The starting design is a 71-residue, three-helix minibinder modelled against a PorT family protein from Bacteroidales. Its first two helices lie across a largely hydrophobic face of the target's strands, and its third touches the edge of that surface.

Target sequence: MKRYILLLALLPLIAVNAFSQNEKSLYLGLYASPNVMWLHSNNNSVEPTQSKLGFSYGLMADITLGDYYALATGLEIAQLGGKMNWTDTNGTTPTPMMANYSLKYLEIPLALKMQTAKINDMSFYGRFGGGLGVRLDAKADINANLNQTVTSDVQLLRAFFSIGGGIEYTIAYNTRLFAGIIYKSGLTNTFKQDDWSVKANALSLNVGVIF

Starting binder sequence: DEDDDKRIKVAIAKAFLEVIIGNDEDSEDVAIILAAFIALLEAVDDDDDDDDEYDEIREAAIEILEKILDD

Structure prediction before any mutation:
């Protein structure tokens, strides 16, 4: 099954190539992203209790739209999750539930990147937009039952909003290092449970290289 | 010197690839990123003048991907 996900992930990247213009209209990069992740509930059906540390990584593609603007996209393996409590009333006796969710997504960001002029090989950027994600894996520790596969409880697709910014530093003619902070806010429900309204959020430090 | 810039670019790319691999034990997820990266490097290389550093970065990524897939 993961082989079909690999093929599907390549299709949007091929389409981006077809729309690319010359004049160095496309910049590629790699990055790593330690993050703080958490779940947010819009109602009292579940109670988020604790954030978690995660690690994400990926490739980035900046499609230039002008001297100071780009469409920031790419492909990211994103960790999301958090801890939540609720009371299960489906059995004879109400049962307290404590869960530690670990979710993994393949995400395609779509954001507008705005960048300053370069001064002393350094520039600043801001970005905002969103993206889409496909669930790759979902695990949870639920009460005493550790590392349970819970993909059947988690929505396949997600949409998110993102905003952030950072610094790029040019170290060679075609090579920049970058570091930035990105906030992602889930727009769609993470779980299939009808009475849950839970979104997955993250605050990430993105560190990488652009070629 | 252009040769020095090329070596630095390749070394940095290899270092980031090793960090990514070392921090995700699920090799299939890393393979998705590597395959996409290799494909995009080939597409960009076709649009640019012949640039040997993209070839070396792509070859390094292919070697790493092959090791992952042999598992």
């Amino acid at each position: 099954m993961k082989r079909y996900i690999l093929l599907l992930a390549l299709l949007p990247l091929i389409a981006v190539n077809a729309f690319s213009q010359n004049e160095k209209s496309l910049y590629l990069g790699l990055y790593a992203s330690p993050n703080v992740m958490w779940l947010h509930s819009n109602n009292n059906s579940v109670e988020p209790t604790q954030s978690k540390l995660g690690f994400s990584y990926g490739l980035m593609a900046d499609i230039t739209l002008g001297d100071y603007y780009a469409l920031a996209t790419g492909l990211e393996i994103a960790q999301l999750g958090g801890k939540m409590n609720w009371t299960d009333t489906n059995g004879t006796t109400p049962t307290p539930m404590m869960a530690n969710y670990s979710l993994k997504y393949l995400e395609i960001p779509l954001a507008l990147k705005m960048q300053t002029a370069k001064i002393n090989d350094m520039s600043f950027y801001g970005r905002f937009g969103g993206g889409l994600g496909v669930r790759l894996d979902a695990k949870a520790d639920i009460n005493a039952n550790l590392n349970q596969t819970v993909t059947s409880d988690v929505q396949l697709l997600r949409a998110f909003f993102s905003i952030g910014g950072g610094i790029e530093y040019t170290i060679a003619y075609n090579t920049r290092l970058f570091a930035g902070i990105i906030y992602k806010s889930g727009l769609t429900n993470t779980f299939k449970q009808d009475d849950w309204s839970v979104k997955a959020n993250a605050l990430s430090l993105n560190v990488g290289v652009i070629f | 010197d252009e040769d020095d810039d090329k070596r630095i670019k390749v070394a940095i790319a290899k270092a980031f690839l090793e960090v990514i691999i070392g921090n995700d034990e699920d090799s299939e997820d890393v393979a998705i990123i590597l395959a996409a990266f290799i494909a995009l490097l080939e597409a960009v290389d076709d649009d640019d003048d012949d640039d040997d550093e993209y070839d070396e970065i792509r070859e390094a990524a292919i070697e790493i991907l092959e090791k992952i897939l042999d598992d």

In helix 1, binder Ile12 and Phe16 meet target Val209, while in helix 2 binder Ile33, Phe37 and Leu40 cover a patch that includes target Leu28, Leu30, Tyr57 and Leu59. The acidic loop between these helices lies by target Lys104. All structures and statements about binding here come from computation, not from experiment. Each design mutates the reference, meaning the best binder up to that point.

Design 1 introduces Asp24Ala in that loop, where the aspartate lies against target Tyr57, hydrogen-bonds to it and forms a salt bridge with target Lys104. Predicted affinity increases greatly, and this design becomes the reference. Ala24 still rests on the tyrosine, binder Glu25 and Asp26 now pair with the lysine, and binder Ile33 reaches target Leu59. A small nonpolar group probably suits the aromatic surface better than a carboxylate, which is costly to strip of water, while neighbouring acids take over the charge pairing.

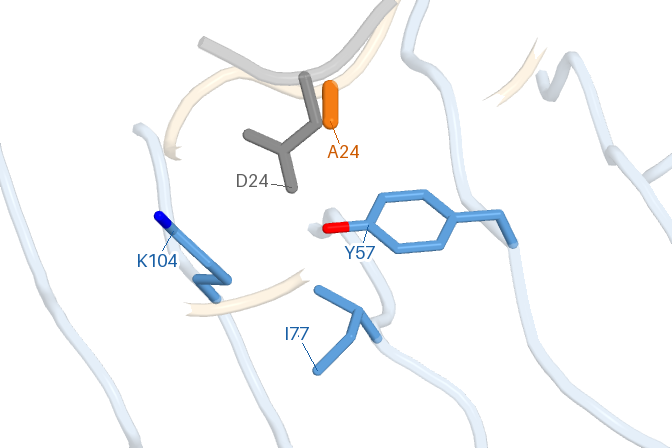
Asp24Ala, with the old side chain in gray, the new one in orange, and target Tyr57, Ile77 and Lys104 in blue. Throughout, dashed lines are the polar contacts of just the one model drawn; only those that persist from model to model count as bonds in the text.

Design 2 combines Asp5Val + Asn23Phe + Phe37Ala. In helix 1, Asp5 touches target Ala172 and Asn23 touches target Phe55; in helix 2, Phe37 lies against target Leu30 and Phe211. The result is a large decrease in predicted affinity. Val5 meets target Tyr173 and Phe23 stays on target Phe55, while Ala37 contacts only target Leu59. Removing a large ring from the hydrophobic interface is a plausible cause, although the three effects cannot be separated.

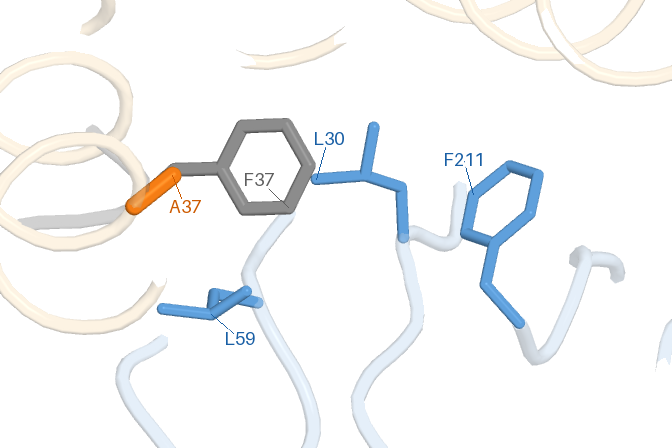
Phe37Ala with target Leu30, Leu59 and Phe211.

Design 3 carries Ile12Met + Leu17Gly + Asp26Tyr. Ile12 and Leu17 of helix 1 contact target Val209 and Leu30, respectively, and loop residue Asp26 pairs with target Lys104 while lying near the like charge of target Asp137. Predicted affinity decreases sharply. The binder cannot be placed reliably, so its new contacts are unknown. Glycine may both remove packing and destabilize the helix, but either of the other mutations could contribute.

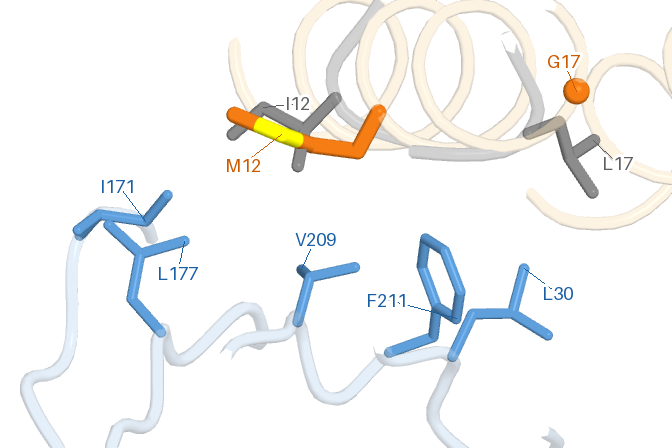
Ile12Met and Leu17Gly with target Leu30, Ile171, Leu177, Val209 and Phe211.

Design 4 places Leu69Glu near the end of helix 3, where the leucine has no stable contact with the target. Predicted affinity is essentially unchanged, and the reference stands. The glutamate also finds no partner, which probably explains why the added charge matters little.

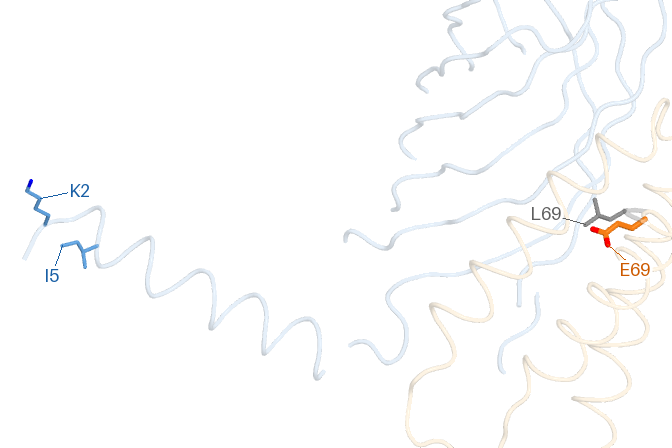
Leu69Glu with target Lys2 and Ile5.

In design 5, Asp5Glu lengthens the helix 1 acid that touches target Ala172. This leaves predicted affinity about level, and the mutation is not kept. Glu5 reaches target Tyr173 as well, but extra contact at this edge of the interface appears to be worth little.

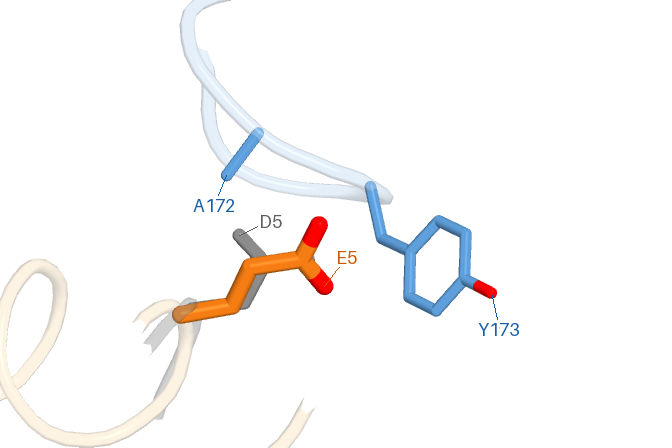
Asp5Glu beside target Ala172 and Tyr173.

Design 6, Leu69Ile, puts a branched isomer in place of the helix 3 leucine that lacks a target partner. No appreciable change in predicted affinity follows. Ile69 likewise makes no lasting contact, although binder Val44 settles against target Leu28 elsewhere. Tolerance of both glutamate and isoleucine suggests that position 69 lies outside the working interface.

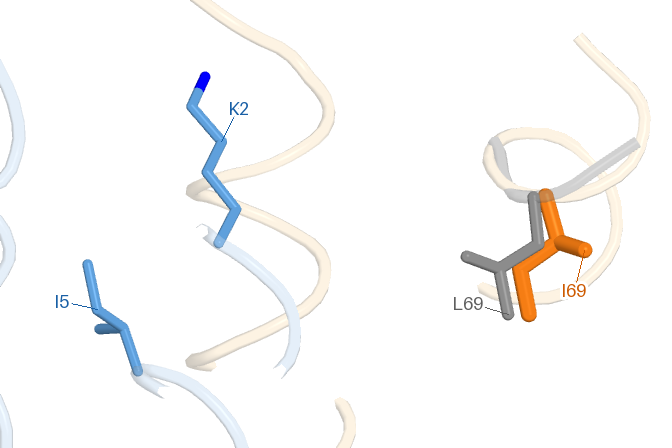
Leu69Ile with target Lys2 and Ile5.

Design 7 makes Ala39Lys in helix 2, at an alanine with no consistent target contact. Predicted affinity holds steady, so the alanine stays. Lys39 reaches target Leu13, presumably through its hydrocarbon stem. Binder Lys9 also gains target Asn174, while binder Tyr54 loses target Phe211; these shifts may be minor or may offset each other.

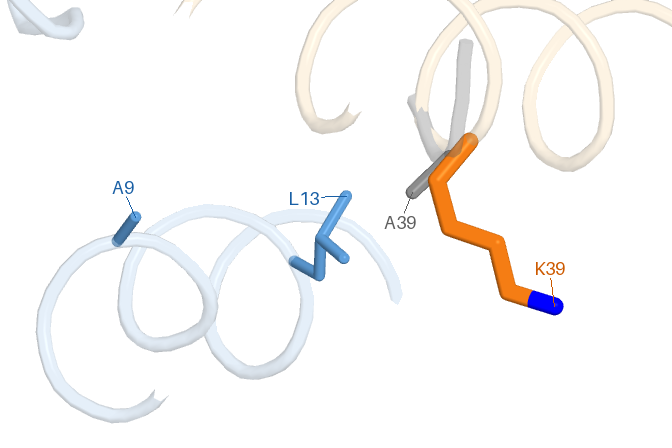
Ala39Lys with target Ala9 and Leu13.

Design 8 joins Asn23Gln + Glu28Asp + Ala36Ser. Asn23 lies on target Phe55; in helix 2, Glu28 has no regular partner and Ala36 only grazes target Leu59 and Leu75. The design roughly matches the reference in predicted affinity and is set aside. Gln23 keeps its contact, Asp28 remains free, and Ser36 brushes the same leucines plus target Leu6. The salt bridge from binder Asp26 to target Lys104 is among the contacts lost, suggesting that it is dispensable when other acids are nearby.

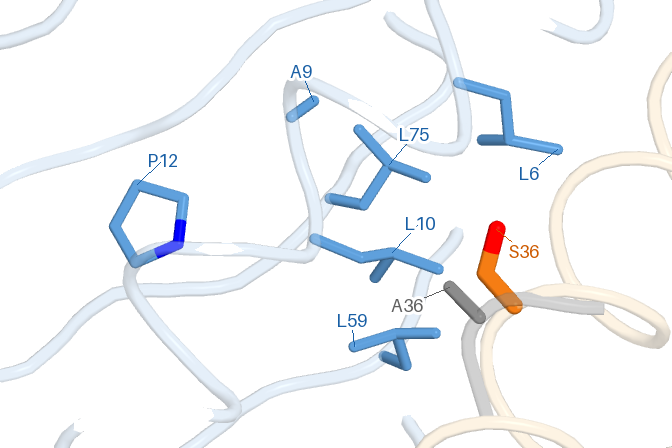
Ala36Ser with target residues including Leu6, Leu59 and Leu75.

Design 9 neutralizes a loop charge through Glu25Gln, at a residue that forms a salt bridge with target Lys104. Predicted affinity scarcely moves, and the reference is retained. Gln25 lies against target Gln79 instead. Binder Asp26 and Asp29 probably suffice to complement the lysine.

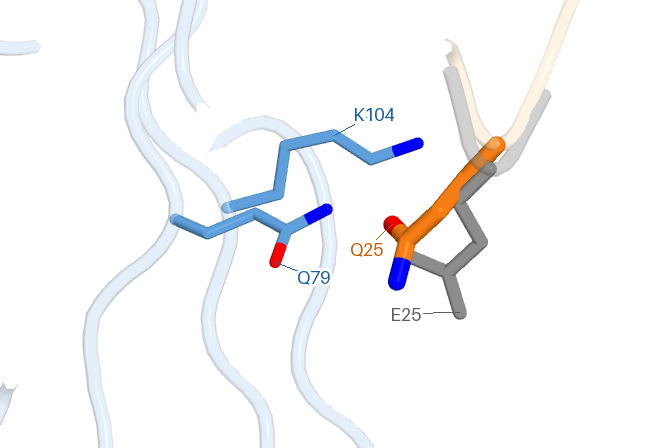
Glu25Gln near target Gln79 and Lys104.

Design 10 alters helix 2 with Ile32Phe + Ala43Ile + Val44Lys. Ile32 contacts target Leu106, Ala43 has no persistent partner, and Val44 only skims target Leu26 and Leu28. Predicted affinity increases, and all three mutations join Asp24Ala in the new reference. Phe32 retains target Leu106 and adds target Leu75 on the strands, along with Tyr4, Leu7 and Leu8 of the target's N-terminal helix. Ile43 lightly touches target Ala15 and Val16, while Lys44 lies along target Leu28 and hydrogen-bonds to the backbone of target Leu26. The ring plausibly fills a hydrophobic space between helix and strands, and the lysine offers both a nonpolar stem and a polar tip, but no single mutation can be given the credit.

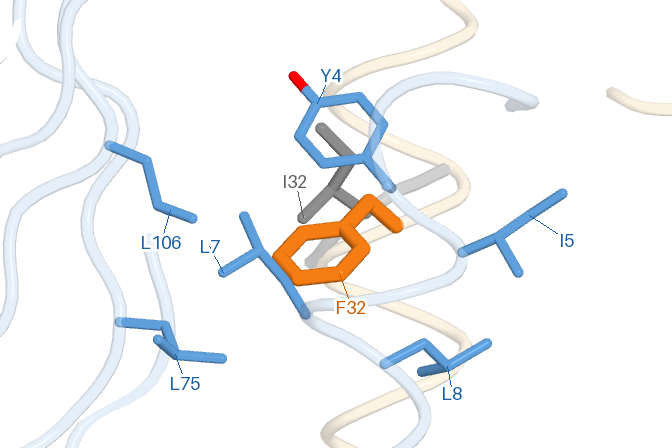
Ile32Phe among target Tyr4, Ile5, Leu7, Leu8, Leu75 and Leu106.

Design 11, Phe37Tyr, adds a hydroxyl to the helix 2 ring that contacts target Leu30 and Phe211. Predicted affinity decreases, and the phenylalanine is kept. Tyr37 holds target Leu30 and gains target Leu59 but loses target Phe211. The hydroxyl is probably poorly accommodated in these nonpolar surroundings. Ala37 in design 2 also lacks the contact with target Phe211, consistent with a useful pairing between the two phenyl rings.

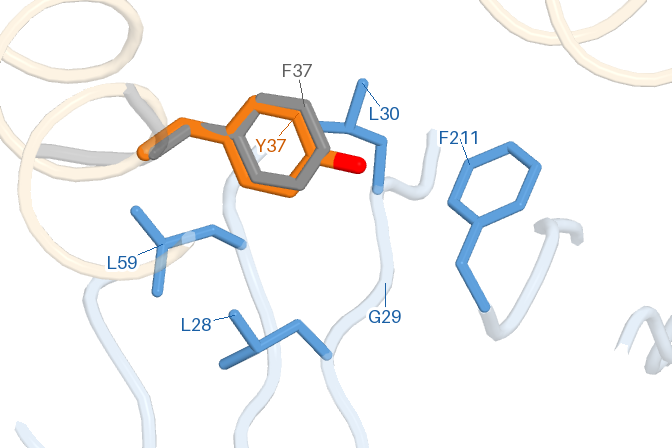
Phe37Tyr with target residues including Leu30, Leu59 and Phe211.

Design 12 introduces Ile8Trp in helix 1, where the isoleucine makes glancing contact with target Ile171 and Ala172. A decrease in predicted affinity leaves the reference in place. Trp8 has no stable target contact, although new interactions appear elsewhere, including a salt bridge between binder Glu28 and target Lys2. The contacts do not readily explain the loss; the bulky indole may simply fit this position poorly.

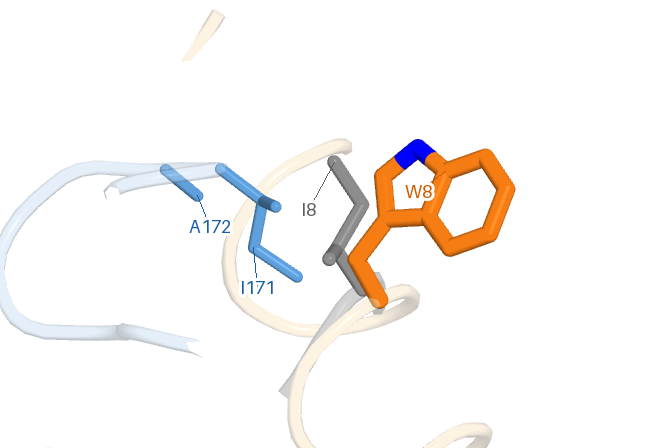
Ile8Trp beside target Ile171 and Ala172.

In design 13, Ile12Ala shortens a helix 1 side chain that now rests on target Ile171, Leu177 and Val209. Predicted affinity stays about the same, and the mutation is not carried forward. Ala12 keeps only target Val209, but binder Asp5, Ile8 and Lys9 gain target Tyr173, Ala172 and Asn174, respectively. The helix may settle slightly differently, offsetting the lost packing and the loss of a hydrogen bond from binder Glu53 to target Asn174.

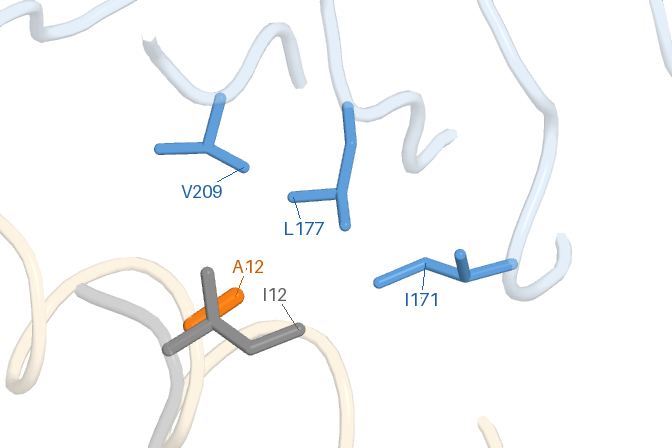
Ile12Ala with target Ile171, Leu177 and Val209.

Design 14 combines Ala13Met + Ile20Arg + Asp47Ala. In helix 1, Ala13 faces target Phe211 and Ile20 rests on target Tyr57, whereas Asp47 in helix 2 has no steady partner. Predicted affinity decreases greatly. Met13 and Arg20 keep those partners and Ala47 stays free, but binder Phe16 shifts from target Val207 and Val209 to target Leu30 and Tyr31, and binder Ala24 leaves target Tyr57. Added bulk at position 13 or charge at position 20 may displace helix 1, though neither is tested alone.

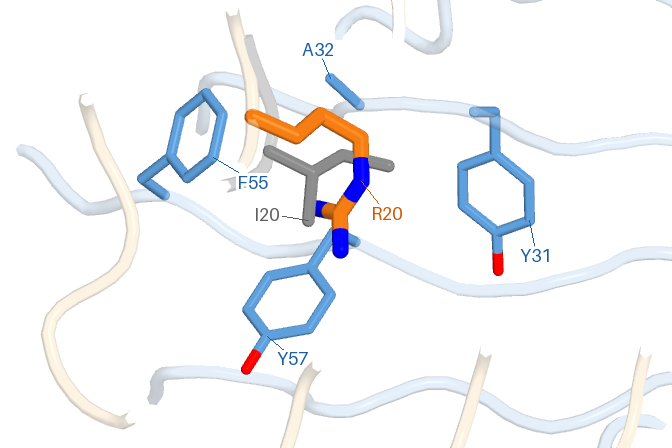
Ile20Arg with target Tyr31, Ala32, Phe55 and Tyr57.

Design 15 makes Asp47Tyr, replacing the unpartnered acid near the end of helix 2. There is no clear change in predicted affinity, and the aspartate stays. Tyr47 hydrogen-bonds to target Gln21, and binder Ile43 gains target Asn17. A peripheral hydrogen bond probably yields little because it competes with water.

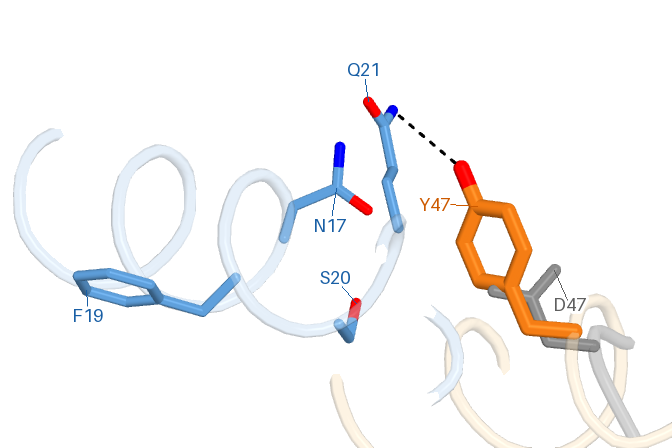
Asp47Tyr with target Asn17, Phe19, Ser20 and Gln21.

Design 16 carries Phe16Met + Asn23Gln + Glu53Gly. In helix 1, Phe16 covers target Val207, Gly208 and Val209, and Asn23 touches target Phe55; Glu53 of helix 3 hydrogen-bonds to target Asn174. Predicted affinity is comparable to that of the reference, which stands. Met16 trades target Val207 for target Leu30, Tyr31 and Ala32, Gln23 keeps its partner, and Gly53 loses contact. Flexible, nonpolar methionine seems able to stand in for the ring, and the hydrogen bond appears dispensable.

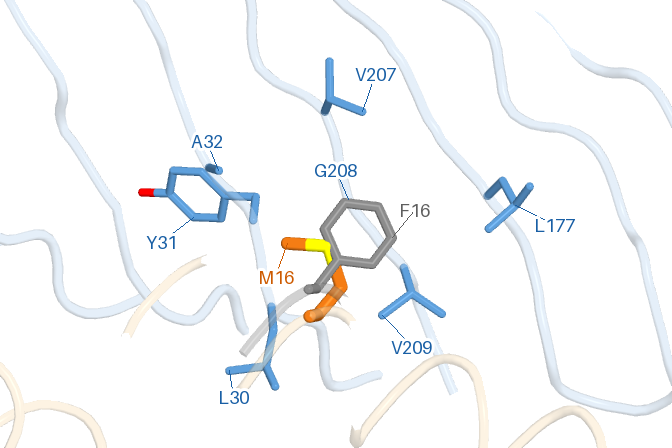
Phe16Met in design 16, with target residues including Leu30, Tyr31, Ala32 and Val207.

Design 17 applies Phe16Met alone to the ring lying over target Val207, Gly208 and Val209. Predicted affinity is again effectively unchanged, and phenylalanine is retained. Met16 contacts target Leu30, Tyr31, Gly208 and Val209. This suggests that hydrophobic coverage matters more here than aromaticity, and that the other mutations in design 16 are together close to neutral.

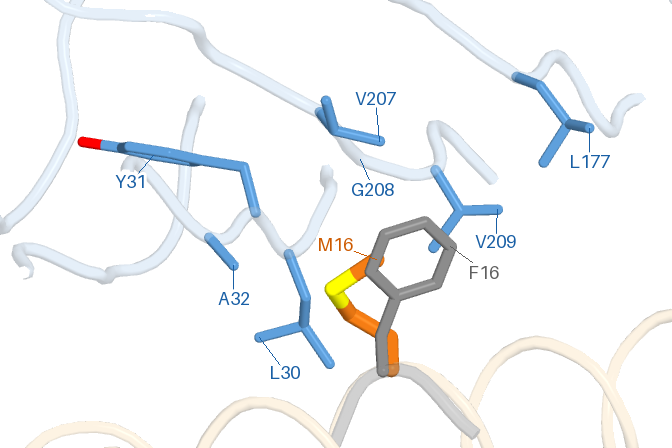
Phe16Met alone, with target residues including Leu30, Tyr31, Gly208 and Val209.

The best binder overall is design 10, which carries Asp24Ala + Ile32Phe + Ala43Ile + Val44Lys and has a much higher predicted affinity than the starting design. Its interface is modelled with confidence.

Final binder sequence: DEDDDKRIKVAIAKAFLEVIIGNAEDSEDVAFILAAFIALLEIKDDDDDDDDEYDEIREAAIEILEKILDD

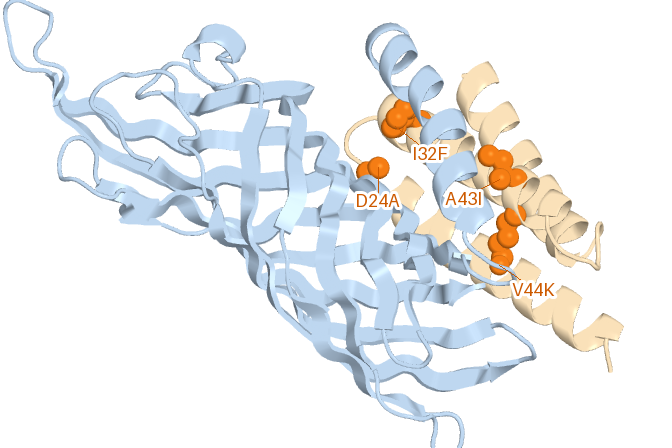
The whole final complex, with the target in pale blue, the binder in pale orange and the side chains that differ from the start as orange spheres.

Against this target, the predictions favor a continuous nonpolar face on helices 1 and 2, with polar groups at its margins. The clearest single preferences are alanine over aspartate at binder position 24, against target Tyr57, and phenylalanine over tyrosine at position 37, against target Leu30 and Phe211. Binder Phe32, Ile43 and Lys44 are favored as a set, with the ring linking the target's N-terminal helix to its strands and the lysine reaching the target backbone. Binder Ile33 and Leu40 also lie in the modelled hydrophobic interface, although neither is varied. Position 16 accepts phenylalanine or methionine, and position 12 isoleucine or alanine. Acids around the loop complement target Lys104, but the salt bridge from either binder Glu25 or Asp26 appears expendable.

The predictions disfavor tryptophan at binder position 8. On the weaker evidence of combined mutations, they also favor keeping Ala13 small, Leu17 and Ile20 aliphatic, and Phe37 large. Asp5Glu, Ala39Lys, Asp47Tyr and the changes at position 69 leave predicted affinity about the same, so added peripheral contacts appear to matter less than a close nonpolar fit at the center.